How does a small protein grip a surface made largely of loops and studded with aspartates? Water already serves those carboxylates and the exposed backbone well, so a binder has to replace whatever hydrogen bonds it displaces, while also fitting the nonpolar side chains on the neighboring strands. That is our problem on deoxyribose-phosphate aldolase from the Terrabacteria group.

Here is the target: MKLNRYLDHTLLKPEATEQQIDQVVREALENHFYSVMVNPYWVKHVHAQLAGSDVATACVIGFPLGANTTAIKVAEAKQAIADGVDELDMVINIGELKGDHYDAVQQDIESVVTVGHTADKVVKVIIETALLTDGEIVKASEIVADAHADFVKTSTGFSTRGASVHDISLMKGAVQDRIGVKASGGIHTRDEALAMIDAGATRLGVSASMAIIGK

And here is our starting design, a helical minibinder of 66 residues: RRRLTYSETRLAFFSLPKAERDRFIARARAGEDSDDDVAEVQALLREEGIDVGLADLRRLRDRARR

Modelled complex:
Amino acid sequence: MKLNRYLDHTLLKPEATEQQIDQVVREALENHFYSVMVNPYWVKHVHAQLAGSDVATACVIGFPLGANTTAIKVAEAKQAIADGVDELDMVINIGELKGDHYDAVQQDIESVVTVGHTADKVVKVIIETALLTDGEIVKASEIVADAHADFVKTSTGFSTRGASVHDISLMKGAVQDRIGVKASGGIHTRDEALAMIDAGATRLGVSASMAIIGK
Amino acid sequence: RRRLTYSETRLAFFSLPKAERDRFIARARAGEDSDDDVAEVQALLREEGIDVGLADLRRLRDRARR
Repeated sequence: MKLNRYLDHTLLKPEATEQQIDQVVREALENHFYSVMVNPYWVKHVHAQLAGSDVATACVIGFPLGANTTAIKVAEAKQAIADGVDELDMVINIGELKGDHYDAVQQDIESVVTVGHTADKVVKVIIETALLTDGEIVKASEIVADAHADFVKTSTGFSTRGASVHDISLMKGAVQDRIGVKASGGIHTRDEALAMIDAGATRLGVSASMAIIGK
Repeated sequence: RRRLTYSETRLAFFSLPKAERDRFIARARAGEDSDDDVAEVQALLREEGIDVGLADLRRLRDRARR
């Protein structure tokens, strides 16, 4: 698989303008990135611009804090689907994970997975590895796989650090071949992207996509 | 060879180009699919070096029909 097809081409800044969203769309179409990843507000617009292409529309759910109620995460997912999204990246309730309330974490994920899978959409689950111990990363990854998500994903990009090879190795060790691993946050160079792939990531969430492919 | 879980089958399926995924799902939902559709997806996955059995792909199709 060529490196460009690993890339979820991402613009999630709260101040992103329509012009900046349109630039991200043009770049994804020109370079055949896997997707354009945006906040849910932009899904309908991006979906319309990508129509007829092989580039998917992706958005985030309960992002970046994960502290929305499950009902609100579900409603956000349903609206994004109605607007034409192909892939949904939700954030777990990090506080419930740290509180060892694993059934609550799993049920929150399952509710969004059910919505996505009923509509034949991809659901990825952000665990926010920067805030977790190694044991919590392994446990959260197992919960994500047990909930039948399509990917476990490292980071929102809004925390103290992004992905690391260590994080990916722990996540891949926990989920094996059951689900995919997505690395995100702080990936700026081709060498960094390749290191995440070598560790087991099959999707990358990046804003530096042009630099990564050498353009 | 080895039977895959539903999640493993979905992961393999998502390696296909978006147009091929969308066509497969749309035909299954419309009840217009055939065993040729399943065989075509298997062949496309094999071109990518991914070996998925017909039974696992039929399960994917059957869930899409619902």

Every structure we discuss is predicted, and every binding outcome is computed from those models rather than measured. Each trial edits the best binder so far, which we call the reference.

## Trial 1: Ala64Met

We begin in the binder's fourth helix, where Ala64 has no steady contact with the target. Methionine here is predicted to strengthen binding greatly. It reaches target Asp120, probably covering surface that alanine is too short to touch. Elsewhere, binder Leu11 gains contact with target Phe151, while binder Ala19 loses a backbone hydrogen bond to target Asp54. We carry Met64 forward.

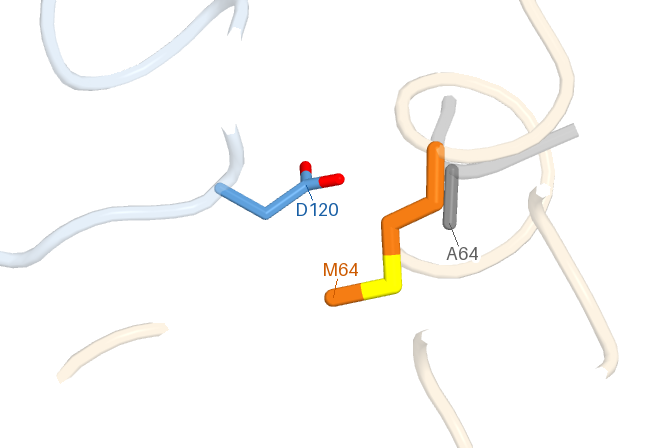
Ala64Met beside target Asp120, with the old side chain gray, the new one orange and the target's residues blue. Dashes in these pictures mark polar contacts in a single prediction; a bond that most other predictions lack is treated as absent in the text.

## Trial 2: Ala19Asn

Ala19, in the second helix, now only grazes target Asp54. Changing it to asparagine is predicted to strengthen binding. Asn19 lies against target Ser53 and Asp54, and its backbone hydrogen-bonds to that of Ser53. A closer fit to this loop seems to outweigh some lost contacts, including the packing of binder Met64 against target Asp120. This variant becomes the reference.

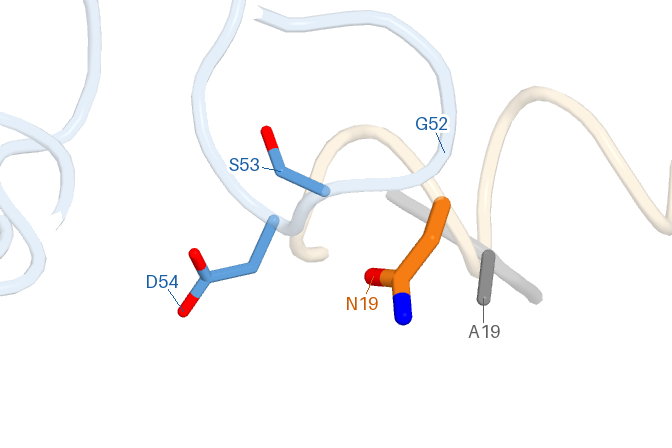
Ala19Asn with target Gly52, Ser53 and Asp54.

## Trial 3: Arg29Asn

Further along that helix, Arg29 forms a salt bridge with target Asp120 and a hydrogen bond to the backbone of target Thr118. Asparagine is predicted to leave binding about the same. It hydrogen-bonds to Asp120, which may make up for the missing charge pair. The reference keeps Arg29.

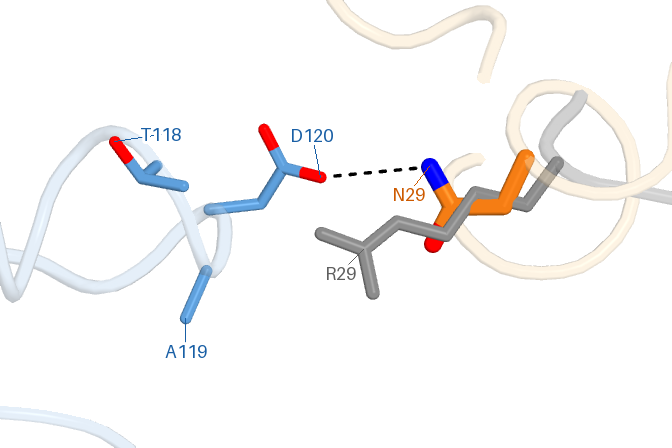
Arg29Asn with target Thr118, Ala119 and Asp120.

## Trial 4: Lys18Trp/Met64Lys

Lys18, in the second helix, lies across target Asp54, Val55 and Ala56, bonds backbone to backbone with Asp54, and forms a salt bridge with target Asp86. Binder Met64 only brushes target Asp120. Together these edits are predicted to weaken binding sharply, and the binder can no longer be placed reliably. Swapping a flexible cation for a bulky ring beside aspartates is a plausible cause, but we cannot separate the two edits.

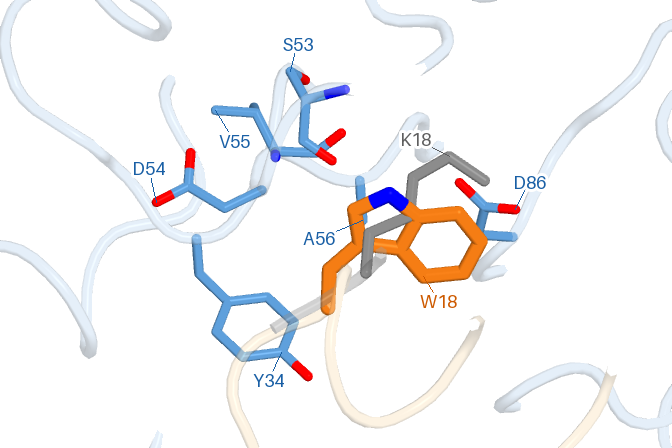
Lys18Trp with target Tyr34, Ser53, Asp54, Val55, Ala56 and Asp86.

## Trial 5: Arg10Ser

In the first helix, Arg10 rests against target His117, hydrogen-bonds to it and to the backbone of target Lys121, and pairs with target Asp150. Serine is predicted to weaken binding severely, leaving no trustworthy model of the complex. Presumably a short hydroxyl cannot stand in for a long, charged side chain that donates hydrogen bonds in several directions.

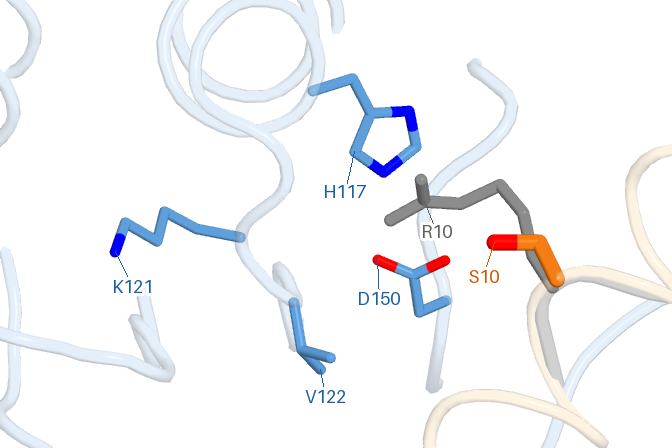
Arg10Ser, laid onto the earlier design's pose, with target His117, Lys121, Val122 and Asp150.

## Trial 6: Pro17Asn/Met64Asn

Pro17 sits in the loop before the second helix, against target Asp54, while binder Met64 skims target Asp120. Asparagine at both positions is predicted to weaken binding greatly. Asn64 does contact Asp120, but Asn17 hardly reaches Asp54, and binder Lys18 exchanges its backbone-to-backbone bond with Asp54 for a different hydrogen bond. Proline's rigidity may hold this loop in shape, though neither edit is tested alone.

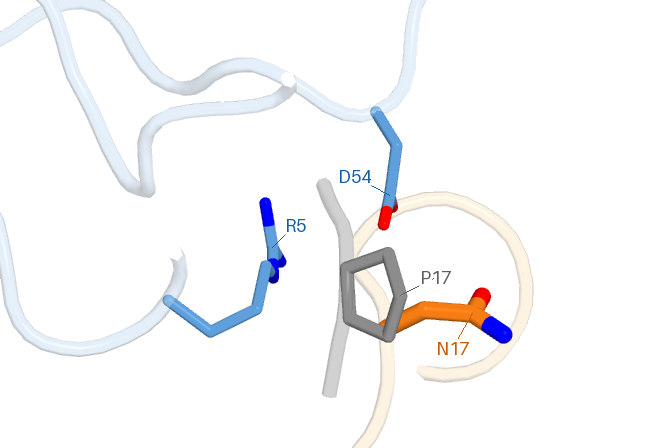
Pro17Asn with target Arg5 and Asp54.

## Trial 7: Phe14Trp

Back in the first helix, Phe14 nestles against target Asp120 and Val122, and its backbone hydrogen-bonds to target Tyr34. Tryptophan, also aromatic, is predicted to weaken binding drastically. No dependable arrangement emerges, so we can only infer that this spot is particular about size and shape.

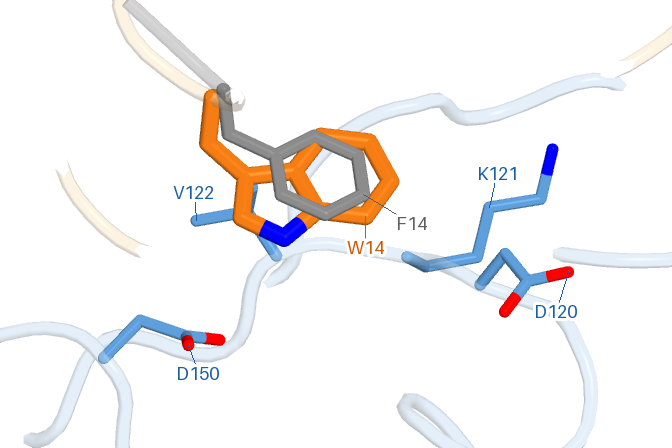
Phe14Trp with target Asp120, Lys121, Val122 and Asp150.

## Trial 8: Ile25Ala

Ile25, in the second helix, leans on target Asp120. Trimming it to alanine is predicted to weaken binding by a wide margin. Ala25 has no lasting contact, and binder Phe14 also leaves Asp120, while binder Arg21 loses a salt bridge to target Glu87. Even an aspartate offers carbon atoms to pack against, and isoleucine's bulk there probably helps seat the whole helix.

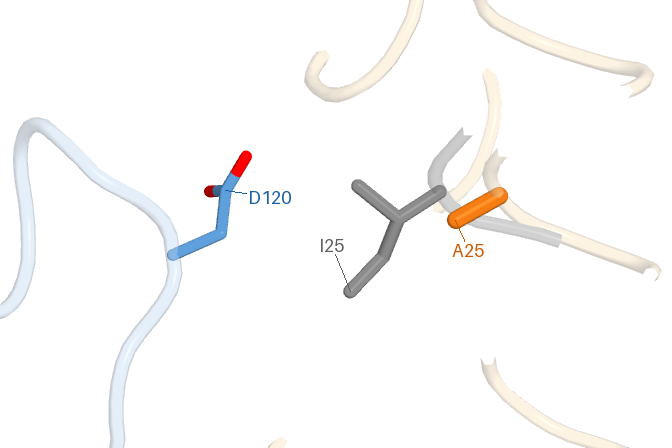
Ile25Ala with target Asp120.

## Trial 9: Ser15Phe

Ser15, in the first helix, makes only glancing contact with target Met1 and Tyr34. A phenylalanine is predicted to weaken binding greatly. The ring finds target Met1 and Thr202, but target Asp120 loses its contact with binder Phe14 and its salt bridge with binder Arg66. The added bulk may nudge the binder out of position, so a new contact need not be a net gain.

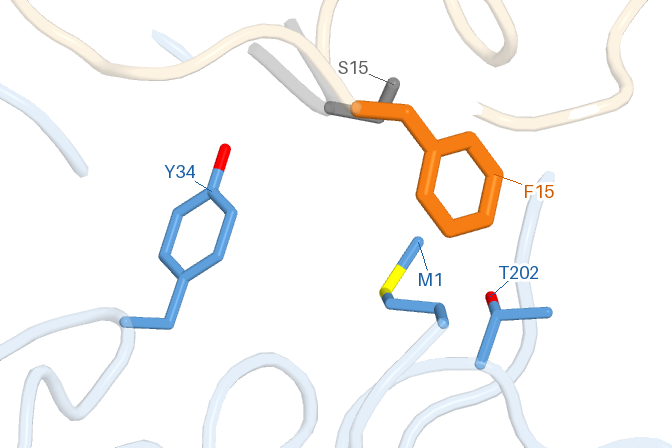
Ser15Phe with target Met1, Tyr34 and Thr202.

## Trial 10: Phe14Lys/Met64Gln

Here lysine replaces the ring lying against target Asp120 and Val122, and glutamine replaces the methionine at the fringe of Asp120. The pair is predicted to weaken binding severely, and the binder's placement becomes uncertain. Putting a charge against nonpolar Val122 could be costly, although the edit at position 64 may contribute.

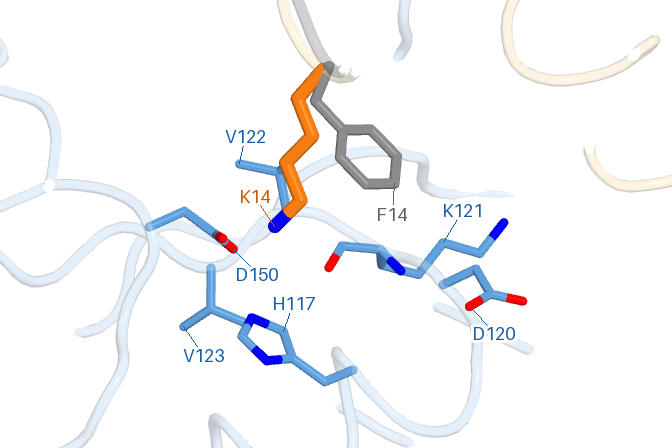
Phe14Lys, laid onto the earlier design's pose, with target His117, Asp120, Lys121, Val122, Val123 and Asp150.

## Trial 11: Arg10Ser/Asn19Ser

Binder Arg10 links target His117, Lys121 and Asp150, and binder Asn19 meets target Ser53 and Asp54. Making both serine is predicted to weaken binding sharply, again without a reliable complex. Arg10Ser does that by itself, so we learn little about Ser19.

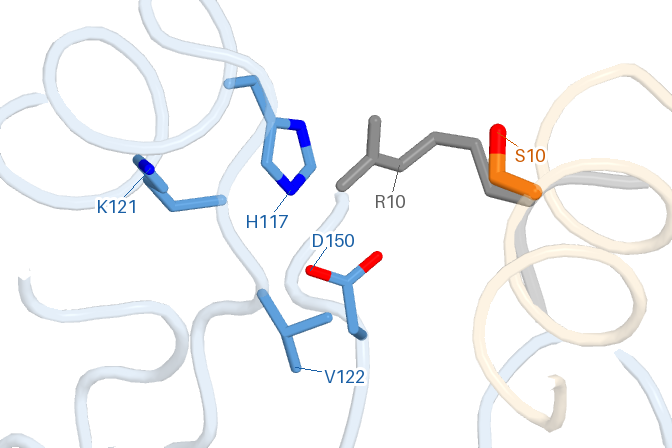
Arg10Ser on the earlier design's pose, with target His117, Lys121, Val122 and Asp150.

## Trial 12: Glu8Gln/Asp33Ala

Glu8, in the first helix, sits near target Asp177, another negative charge. Binder Asp33 is in a loop with no steady target contact. Replacing both is predicted to strengthen binding. Gln8 hydrogen-bonds to the backbone of Asp177, while Ala33 still makes no steady contact. A similarly sized amide plausibly turns repulsion into attraction, but removing Asp33's charge may also help against an acidic site. Both edits enter the reference.

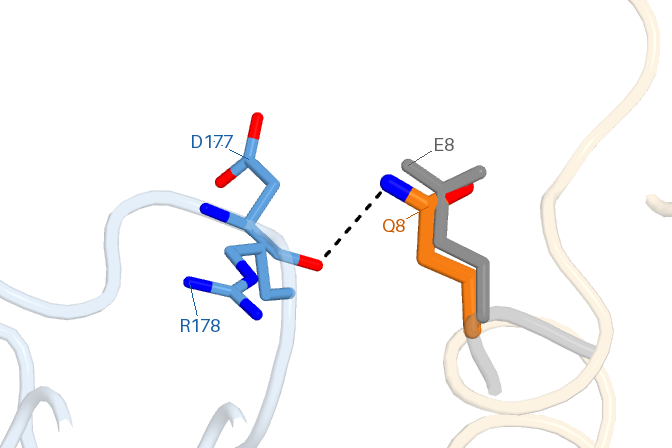
Glu8Gln with target Asp177 and Arg178.

## Trial 13: Arg10Lys/Phe14Lys

In this reference, Arg10 still holds target His117, Lys121 and Asp150, and Phe14 meets target Tyr34 and Val122. Lysine at both positions is predicted to weaken binding drastically, with no convincing bound arrangement. Lys10 keeps the charge but lacks arginine's broad hydrogen-bonding group, and Lys14 gives up the ring. Either could be responsible.

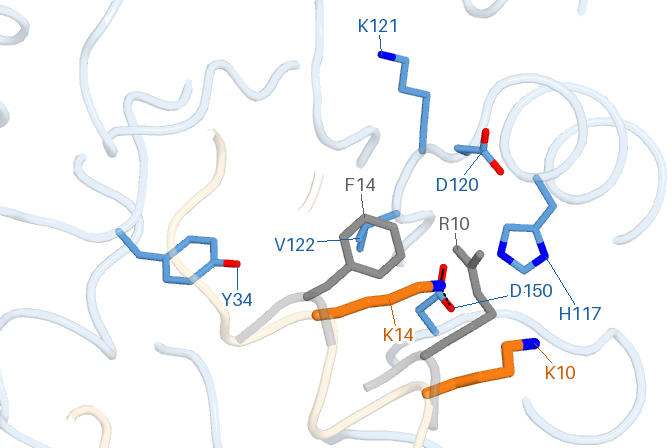
Arg10Lys/Phe14Lys with target Tyr34, His117, Asp120, Lys121, Val122 and Asp150.

## Trial 14: Arg10Thr/Arg21Ala

These edits replace Arg10, the partner of target His117 and Asp150, and Arg21, which reaches from the second helix to hydrogen-bond with target Tyr34. The combination is predicted to weaken binding greatly, and the model is too uncertain to read contacts from. Threonine probably falls short as serine does, and Arg21's share remains unknown.

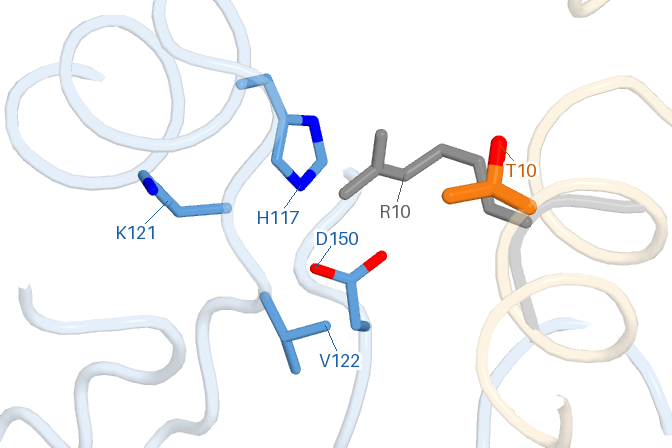
Arg10Thr, laid onto the earlier design's pose, with target His117, Lys121, Val122 and Asp150.

## Trial 15: Leu11Val

Leu11, in the first helix, covers a nonpolar patch formed by target Phe151, Ile179 and Gly180. Valine, just a carbon smaller, is predicted to weaken binding severely. It touches target Asp150 instead of the patch. Being hydrophobic is apparently not enough without leucine's reach.

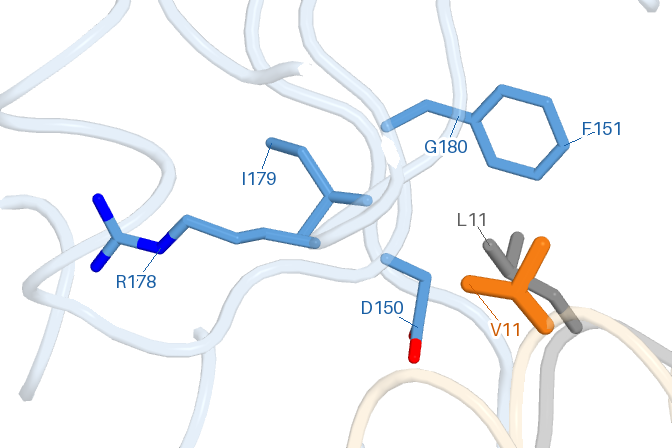
Leu11Val with target Asp150, Phe151, Arg178, Ile179 and Gly180.

## Trial 16: Gln8Tyr

Gln8 hydrogen-bonds to the backbone of target Asp177. Tyrosine in its place is predicted to weaken binding sharply. The ring lies against target Asp177 and Arg178 without that bond. Further away, binder Pro17 loses contact with target Asp54, and binder Lys18 loses its backbone bond there. The larger residue may tilt the binder, which suggests that neutrality alone does not satisfy this position.

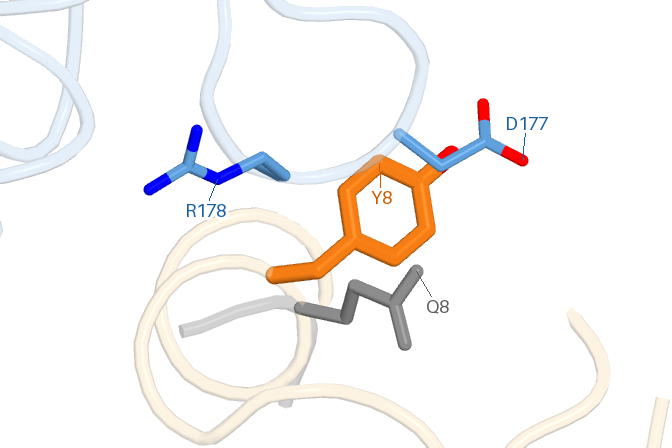
Gln8Tyr with target Asp177 and Arg178.

## What this target wants

The best design overall is the one from trial 12. It carries Glu8Gln/Ala19Asn/Asp33Ala/Ala64Met, a set predicted to strengthen binding greatly over the start.

Here is its sequence: RRRLTYSQTRLAFFSLPKNERDRFIARARAGEASDDDVAEVQALLREEGIDVGLADLRRLRDRMRR

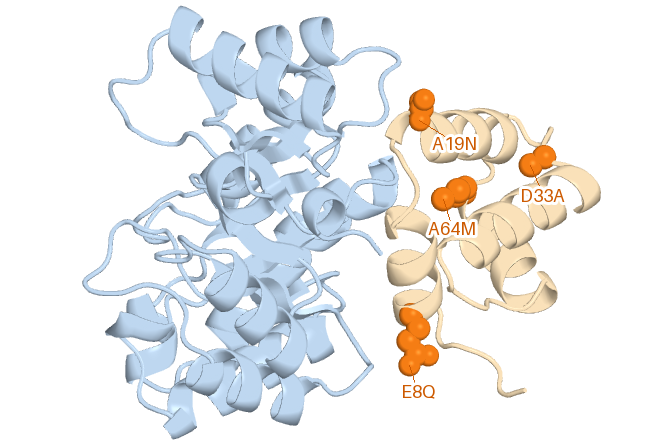
The final complex, with the target pale blue, the binder pale orange and side chains that differ from the start as orange spheres.

On the binder's first helix, the predictions favor arginine at 10 to join target His117, Lys121 and Asp150, phenylalanine at 14 against target Val122, and leucine at 11 to reach the patch around target Phe151. At 8 they favor glutamine, which bonds to the backbone of target Asp177, though its advantage over glutamate appears only alongside Asp33Ala.

On the second helix, they favor asparagine at 19 against target Ser53 and Asp54, and isoleucine's bulk at 25 against target Asp120. Position 29 accepts either arginine or asparagine as a partner for that aspartate, and methionine at 64, on the fourth helix, is preferred to alanine beside it. Binder Pro17, Lys18 and Arg21 look worth keeping, although that evidence comes from paired edits.

What the predictions disfavor is shortening the binder's side chains at 10, 11 or 25, or putting larger rings at 8, 14 or 15. In these models, the target wants hydrogen-bond donors for its acidic loops, with nonpolar side chains of closely matched size between them.